# A nanobody against a bacterial YheU family protein

The target is a YheU family protein from bacteria: MDSIEIPVERMDRDTLNRVIEEFVSREGTDYGEIDYTLQEKVTQVRQQLESGLAVLIFDRETSTCNILPKN

The starting binder is a 126-residue nanobody (VHH): QVQLVESGGGPVEAGGSLRLSCAASGRNVDNASIAWFRQAPGKEREFLSVLILLVDYTSIADSVKGRFTMSRDPAKITVYLQMNGLKPEDTAVYYCAARPIGLGAGSKNHEKYADWGQGTQVTVSS

This is the structural model for those sequences.
Amino acid sequence: MDSIEIPVERMDRDTLNRVIEEFVSREGTDYGEIDYTLQEKVTQVRQQLESGLAVLIFDRETSTCNILPKN
Amino acid sequence: QVQLVESGGGPVEAGGSLRLSCAASGRNVDNASIAWFRQAPGKEREFLSVLILLVDYTSIADSVKGRFTMSRDPAKITVYLQMNGLKPEDTAVYYCAARPIGLGAGSKNHEKYADWGQGTQVTVSS
Repeated sequence: MDSIEIPVERMDRDTLNRVIEEFVSREGTDYGEIDYTLQEKVTQVRQQLESGLAVLIFDRETSTCNILPKN
Repeated sequence: QVQLVESGGGPVEAGGSLRLSCAASGRNVDNASIAWFRQAPGKEREFLSVLILLVDYTSIADSVKGRFTMSRDPAKITVYLQMNGLKPEDTAVYYCAARPIGLGAGSKNHEKYADWGQGTQVTVSS
């Protein structure tokens, strides 16, 4: 896999929150199916990243970041 | 919110070398992607290279790979573009640009960058 793990513990809070917001907005289907607020989804993803259940990666092939389950 | 200042441009003979500097400052600058672009007269801005500071990842455009190298000063948020084997076709204004790390961290599209320097002129004589 052509990816690099971005150490989220070295990111400032505002930058990390913005990345998570971008990810949740891209991943979610917003039309007629949303049961959680944007902030609730962001909180869930942040907790997964901080606990090590998810990882933020930079994909060298696509030159983009993504959030993936770690385990 | 990231401030960028380019320097090191100027006239140079074909085959010569220049080292451009981009001094970056501002809040959260170490969480940024910093890229070099250039713009020749009458052309669109061309992507040259990008550095993702947090992980020290660099990428160089194929058109200049082998001649241009991007690097950083570990003590400061200063990035460099080392340009070797310069050709008249390299004549352009060279810009550094920054964006916060995000889904498009390595973007080659100049429209994705919010913060820009003033540019430094590189003129390569034959």

The site on the target spans helical residues from Arg10 to Arg26, strand residues including Ile4, Phe58 and Ser63 to Ile67, and loop residues such as Ile6, Met11, Asp12 and Arg60. In the starting complex, the binder's CDR1 loop lies against target Asp12 and Thr15, and CDR2 covers Ile4, Ile6, Arg10, Phe58 and Arg60. CDR3 reaches between the target's helix at Glu22 and its strand at Cys65. Numbering is sequential along each chain and follows no antibody scheme.

All structures and binding effects here are computed and would need experimental confirmation.

## N28S/N31D/I52V/G102R

When introduced into this binder, N28S/N31D/I52V/G102R is predicted to impair binding. In the starting design, binder Asn28 and Asn31 meet target Asp12, Ile52 rests on target Phe58, and Gly102 grazes target Val19, Glu22 and Cys65. The mutant has no reliable bound structure. A bulky arginine might crowd the space beside the helix, but the decline cannot be assigned to any one replacement. The starting design remains the running best.

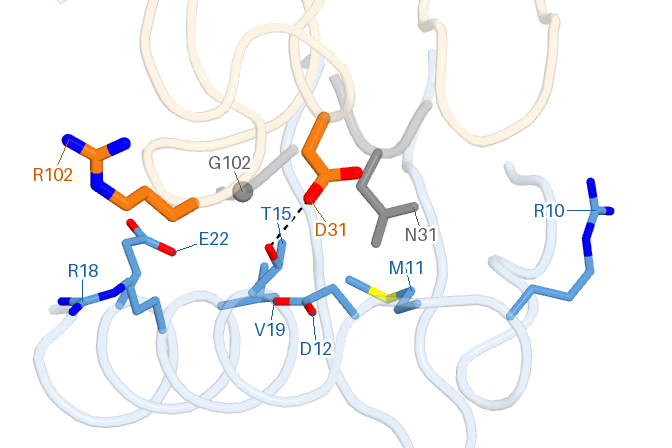
N31D and G102R near target Asp12, Thr15, Arg18 and Glu22, with old side chains in gray, new ones in orange and target residues in blue. Here and below, any dashes link polar atoms that lie close in one sampled model; the text counts only contacts that most of the models share.

## N28Y/L54I/P100I/G106S

Relative to the running best, N28Y/L54I/P100I/G106S seems in the model to favor complex formation. Binder Tyr28 keeps the asparagine's contact with target Asp12 and extends to Asp14, with which it packs and hydrogen bonds. In CDR2, Ile54 retains the backbone hydrogen bond to target Arg10 and adds nonpolar contact with Ile6 and Met11.

In CDR3, Ile100, like the proline before it, only brushes the target helix, while Ser106 lacks the glycine's backbone hydrogen bond to target Ser63. The loop trades other contacts too: binder Leu103 gains packing against target Val19, Phe23 and Asn66 but loses a backbone bond to Cys65. Broader packing may explain the gain, though the credit belongs to the set. All four replacements are carried forward.

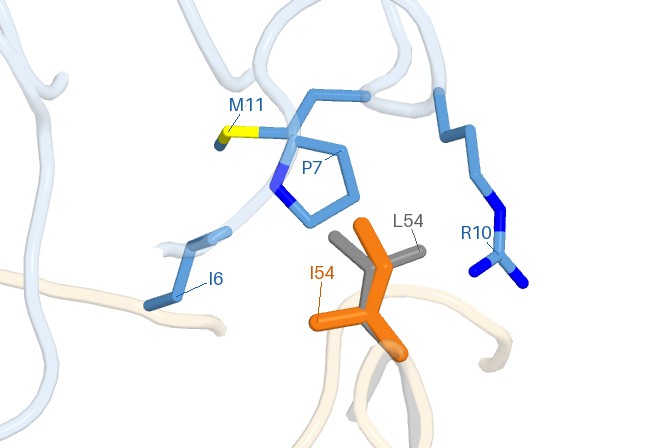
L54I beside target Ile6, Pro7, Arg10 and Met11.

## N31D

A single change is made to the binder's CDR1: N31D. The predicted outcome for binding is an improvement. Like the asparagine, Asp31 hydrogen bonds to the backbone of target Asp12 and packs against Thr15, and it adds a hydrogen bond to Thr15. A carboxylate is a strong acceptor, and the new bond apparently outweighs the like charge of target Asp12 nearby. Binder Ile101 also regains a contact with target Ile6.

N31D is kept. It was also part of the first mutant, which shows how little a combined result says about each component.

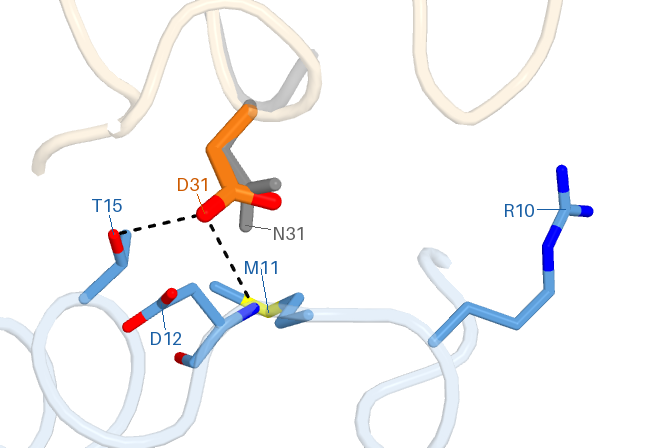
N31D beside target Arg10, Met11, Asp12 and Thr15.

## Y28G

Per the model, Y28G probably impairs recognition of the target severely. Glycine has no side chain to replace the tyrosine's packing on target Asp12 and Asp14 or its hydrogen bond to Asp14, and it makes no lasting contact. Binder Ile101 also loses a backbone hydrogen bond to target Arg18. The result suggests that the tyrosine, with a broad ring and a polar tip, is well matched to this acidic patch. Tyr28 stays.

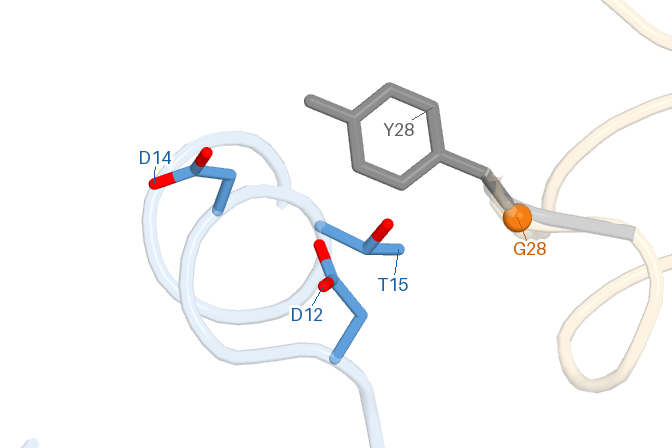
Y28G beside target Asp12, Asp14 and Thr15.

## I100N

The I100N mutant is predicted to be far less able to bind the target. Binder Ile100 only skims target Thr15 and Arg18, and the asparagine still skims Arg18, so direct contacts do not explain the loss. The isoleucine may instead support the shape of CDR3 in a way that a polar side chain cannot. It is retained.

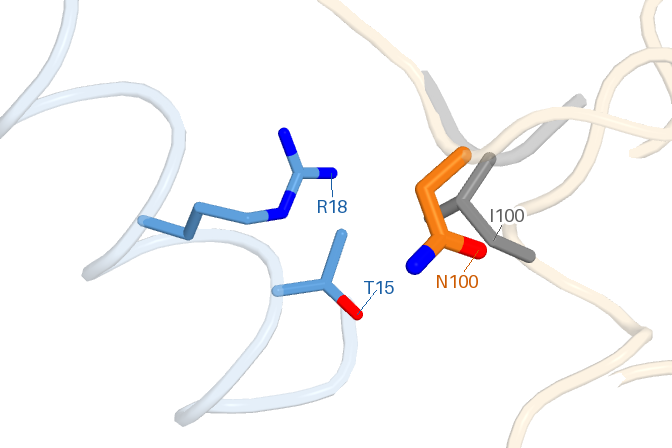
I100N near target Thr15 and Arg18.

## R27Y

With R27Y, the predicted affinity of the binder falls sharply. Arg27 in the binder's CDR1 forms salt bridges with target Asp12 and Asp14, whereas the neutral tyrosine finds no stable contact. Its neighbor Tyr28 also loses its hold on target Asp14, and new packing elsewhere does not compensate. The acidic patch appears to favor a positive charge at 27 alongside the ring at 28. Arg27 stays.

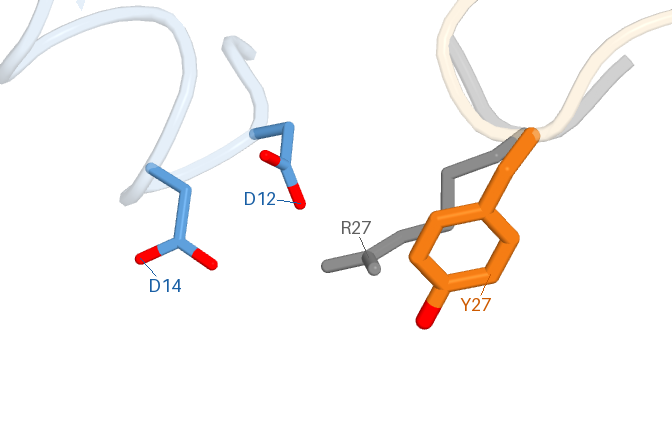
R27Y beside target Asp12 and Asp14.

## I100D

When introduced into this binder, I100D is computed to impair binding greatly. This is despite a new salt bridge between the aspartate and target Arg18, which the isoleucine hardly touched. Both polar replacements at position 100 thus fare badly, with or without a charged partner. A plausible inference is that nonpolar bulk here matters more than an ion pair, which must pay for stripping water from both charges. The running best keeps Ile100.

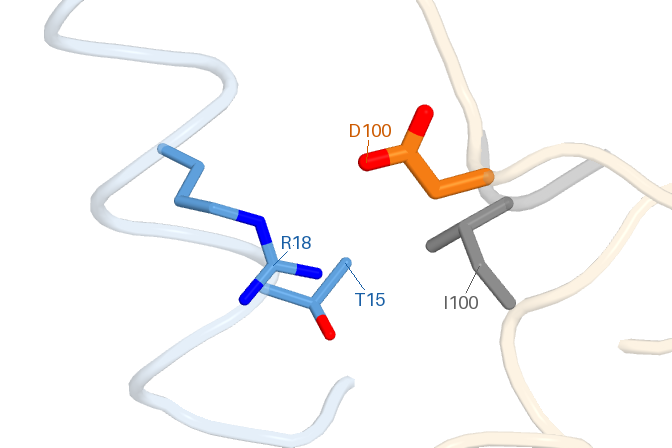
I100D near target Thr15 and Arg18.

## Y57L

Relative to the running best, Y57L seems to strongly disfavor complex formation, and no dependable bound structure is predicted. Tyr57 in the binder's CDR2 lies against target Ile4, Phe58 and Arg60. An aromatic ring can pair with both nonpolar groups and an arginine, while leucine is shorter and lacks the flat face and hydroxyl. Hydrophobicity alone appears insufficient, and Tyr57 is retained.

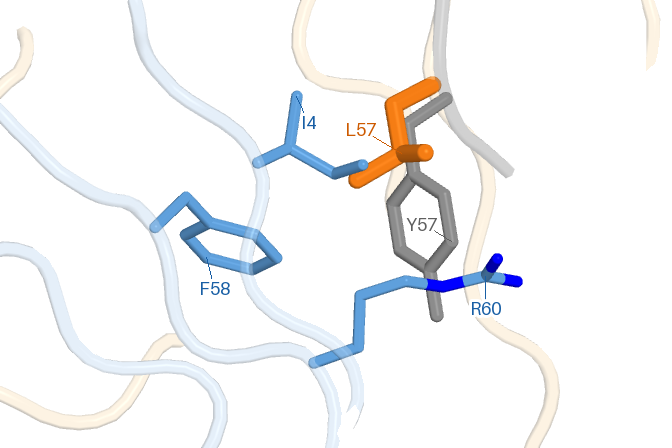
Y57L beside target Ile4, Phe58 and Arg60.

## S106P

The binder's CDR3 next receives S106P. The predicted outcome for binding is a steep decline, with no convincing placement on the target. Ser106 makes only glancing contact with target Thr62, Ser63 and Thr64, but the adjacent binder residue, Ser107, pairs its backbone with Ser63. Proline restricts the backbone and removes an amide hydrogen, so it may prevent a loop shape that glycine and serine both allow. Ser106 stays.

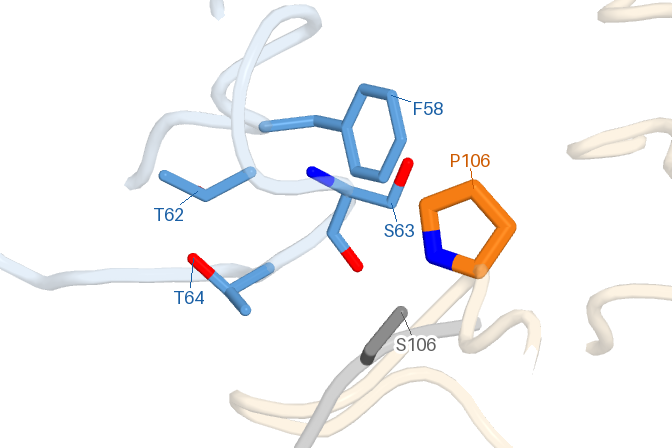
S106P, laid onto the earlier design's pose, beside target Phe58, Thr62, Ser63 and Thr64.

## I52L

Per the model, I52L probably leaves recognition of the target intact. Leucine packs against target Phe58 as isoleucine does, and the loss of contact between binder Ile101 and target Ile6 has no evident cost. This CDR2 position seems to accept either branching pattern. With nothing gained, the running best keeps Ile52.

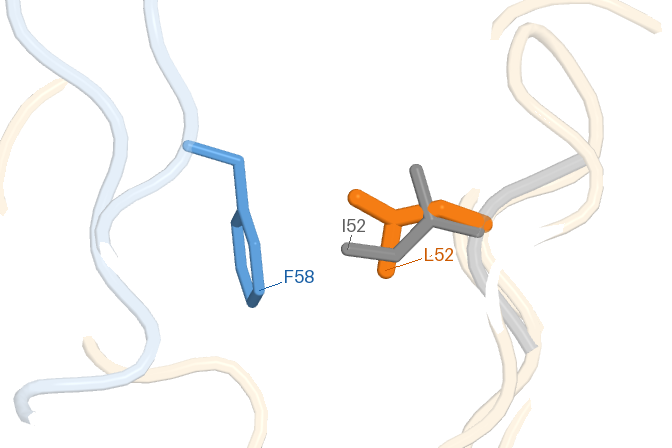
I52L beside target Phe58.

## L103P

The L103P mutant is expected to be much less able to bind the target. Binder Leu103 bridges the target's helix and strand, packing against Val19, Glu22, Phe23, Cys65 and Asn66 while its backbone hydrogen bonds to Glu22 and Arg26. Proline keeps the packing on the helix but loses the strand contacts and these hydrogen bonds. Its compact ring and missing amide hydrogen probably account for this, so side chain and backbone both seem to matter. Leu103 is retained.

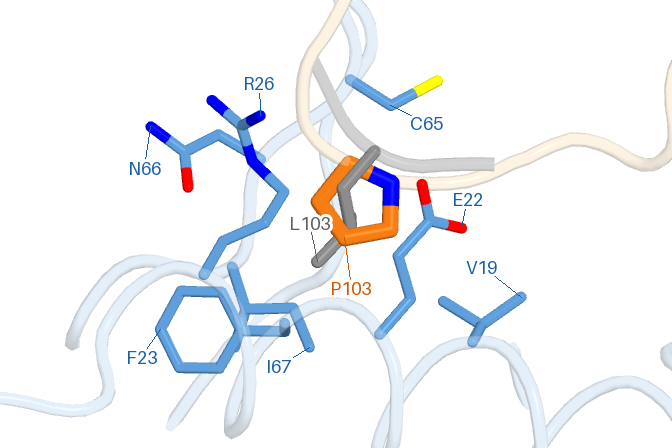
L103P among target Val19, Glu22, Phe23, Arg26, Cys65, Asn66 and Ile67.

## G102S

With G102S, the predicted affinity of the binder rises. The glycine lightly touches target Arg18, Val19, Glu22 and Cys65, and the serine lightly touches Glu22 and Cys65, so the contacts offer no clear explanation. Serine may steady the loop beside binder Leu103 while placing a small hydrogen bond donor near the target's glutamate. G102S joins the running best.

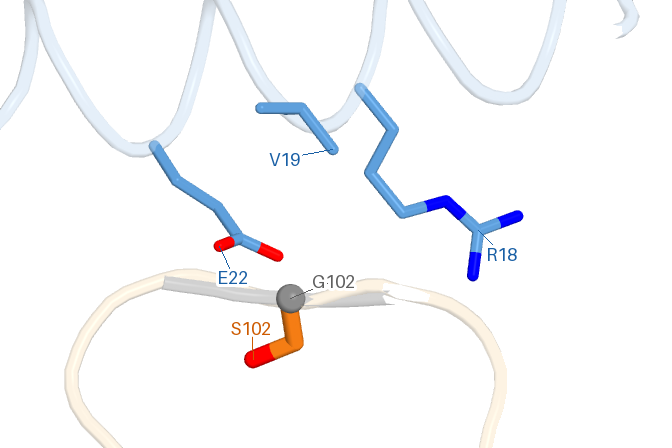
G102S near target Arg18, Val19 and Glu22.

## S107L

When introduced into this binder, S107L improves predicted binding. Ser107 hydrogen bonds to the backbone of target Ser63 through both its main chain and its side chain. Leucine keeps the main-chain bond and exchanges the other for packing against target Phe58. Covering this aromatic surface appears to be worth more than the hydroxyl's bond, even though binder Val55 loses contact with target Ile6. S107L is carried forward.

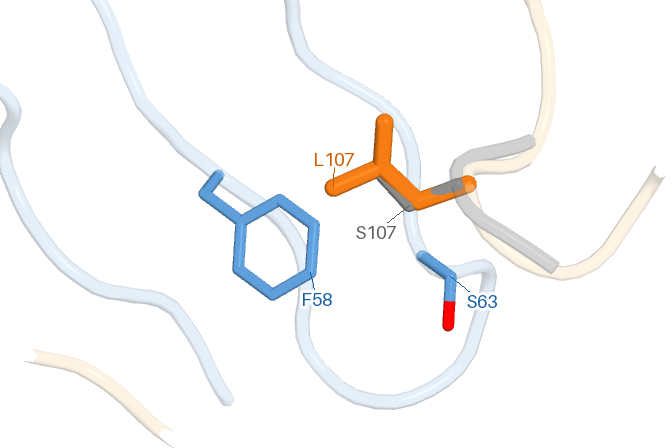
S107L beside target Phe58 and Ser63.

## V55I

Relative to the running best, V55I seems to leave predicted complex formation unaffected. Binder Val55 packs on target Ile4, and the longer isoleucine reaches Ile6 as well. However, binder Ile54 loses its own contact with Ile6, so the two neighbors may simply be exchanging the same surface. Val55 stays.

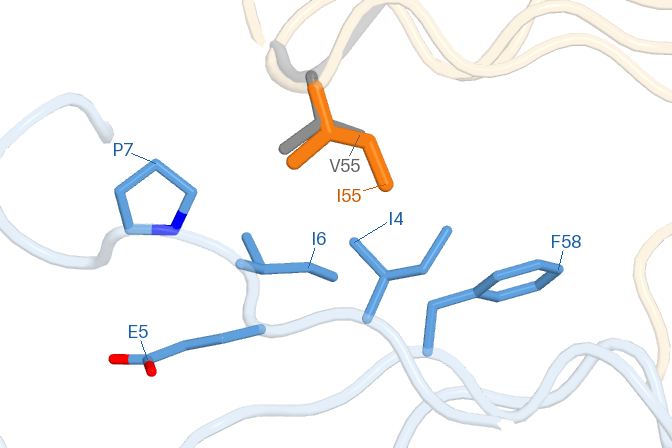
V55I near target Ile4, Glu5, Ile6, Pro7 and Phe58.

## Y28K/D31K/Y57T/L103I

Changes are made across the binder's three loops: Y28K/D31K/Y57T/L103I. The predicted outcome for binding is a large decline, and no trustworthy complex emerges. The lysines might seem suited to target Asp12 and Asp14, but they displace the hydrogen-bonding side chains of binder Tyr28 and Asp31. Threonine removes the ring of binder Tyr57, which in the running best also hydrogen bonds to target Arg60. Isoleucine alters the shape of the side chain that bridges the target's helix and strand. Any of these could contribute, and none is adopted.

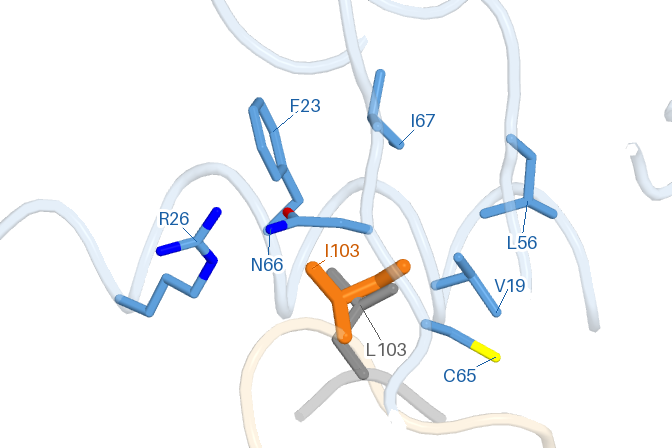
L103I among target Val19, Phe23, Arg26, Leu56, Cys65, Asn66 and Ile67.

## K108L

Per the model, K108L probably leaves recognition of the target unchanged. Lysine and leucine at this CDR3 position both pack against target Ser63, which suggests that the binder's positive charge contributes little here. The running best keeps Lys108.

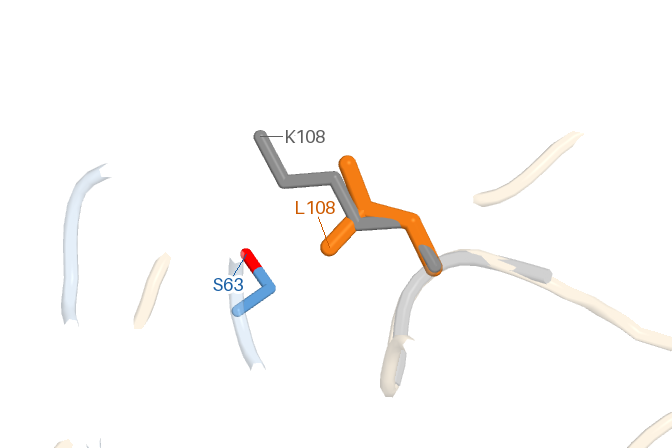
K108L beside target Ser63.

## The final design

The best design overall carries N28Y/N31D/L54I/P100I/G102S/G106S/S107L. It is predicted to bind far better than the starting nanobody, and its interface is modelled with confidence. In this model, binder Ser102 does hydrogen bond to target Glu22, and binder Gly104 pairs its backbone with target Cys65.

Its sequence is: QVQLVESGGGPVEAGGSLRLSCAASGRYVDDASIAWFRQAPGKEREFLSVLILIVDYTSIADSVKGRFTMSRDPAKITVYLQMNGLKPEDTAVYYCAARIISLGASLKNHEKYADWGQGTQVTVSS

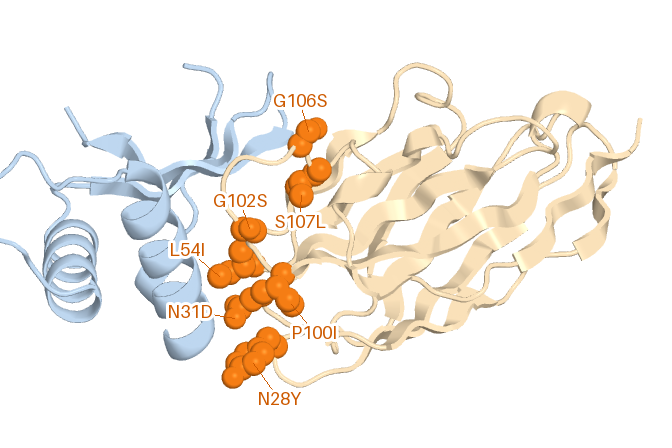
The whole final complex, with the target in pale blue, the binder in pale orange and side chains that differ from the start as orange spheres.

## What this target wants from a binder

Around target Asp12, Asp14 and Thr15, the predictions favor tyrosine at binder position 28 and aspartate at 31. They also favor keeping Arg27, although its salt bridges are not evident in the final model.

Across target Ile4, Ile6, Met11 and Phe58, they favor nonpolar packing from binder positions 52, 54, 55 and 107, with a tyrosine at 57 that also reaches target Arg60. Positions 52 and 55 tolerate the conservative exchanges tried, and 108 accepts lysine or leucine.

Between the target's helix and strand, they favor leucine at binder position 103, serine at 102, and a CDR3 backbone free to hydrogen bond with target Glu22, Arg26, Ser63 and Cys65. Position 100 does best with isoleucine among the residues compared singly, despite its scant contact.

The predictions argue against proline at binder positions 103 and 106, asparagine or aspartate at 100, and removal of either the charge at 27 or the rings at 28 and 57.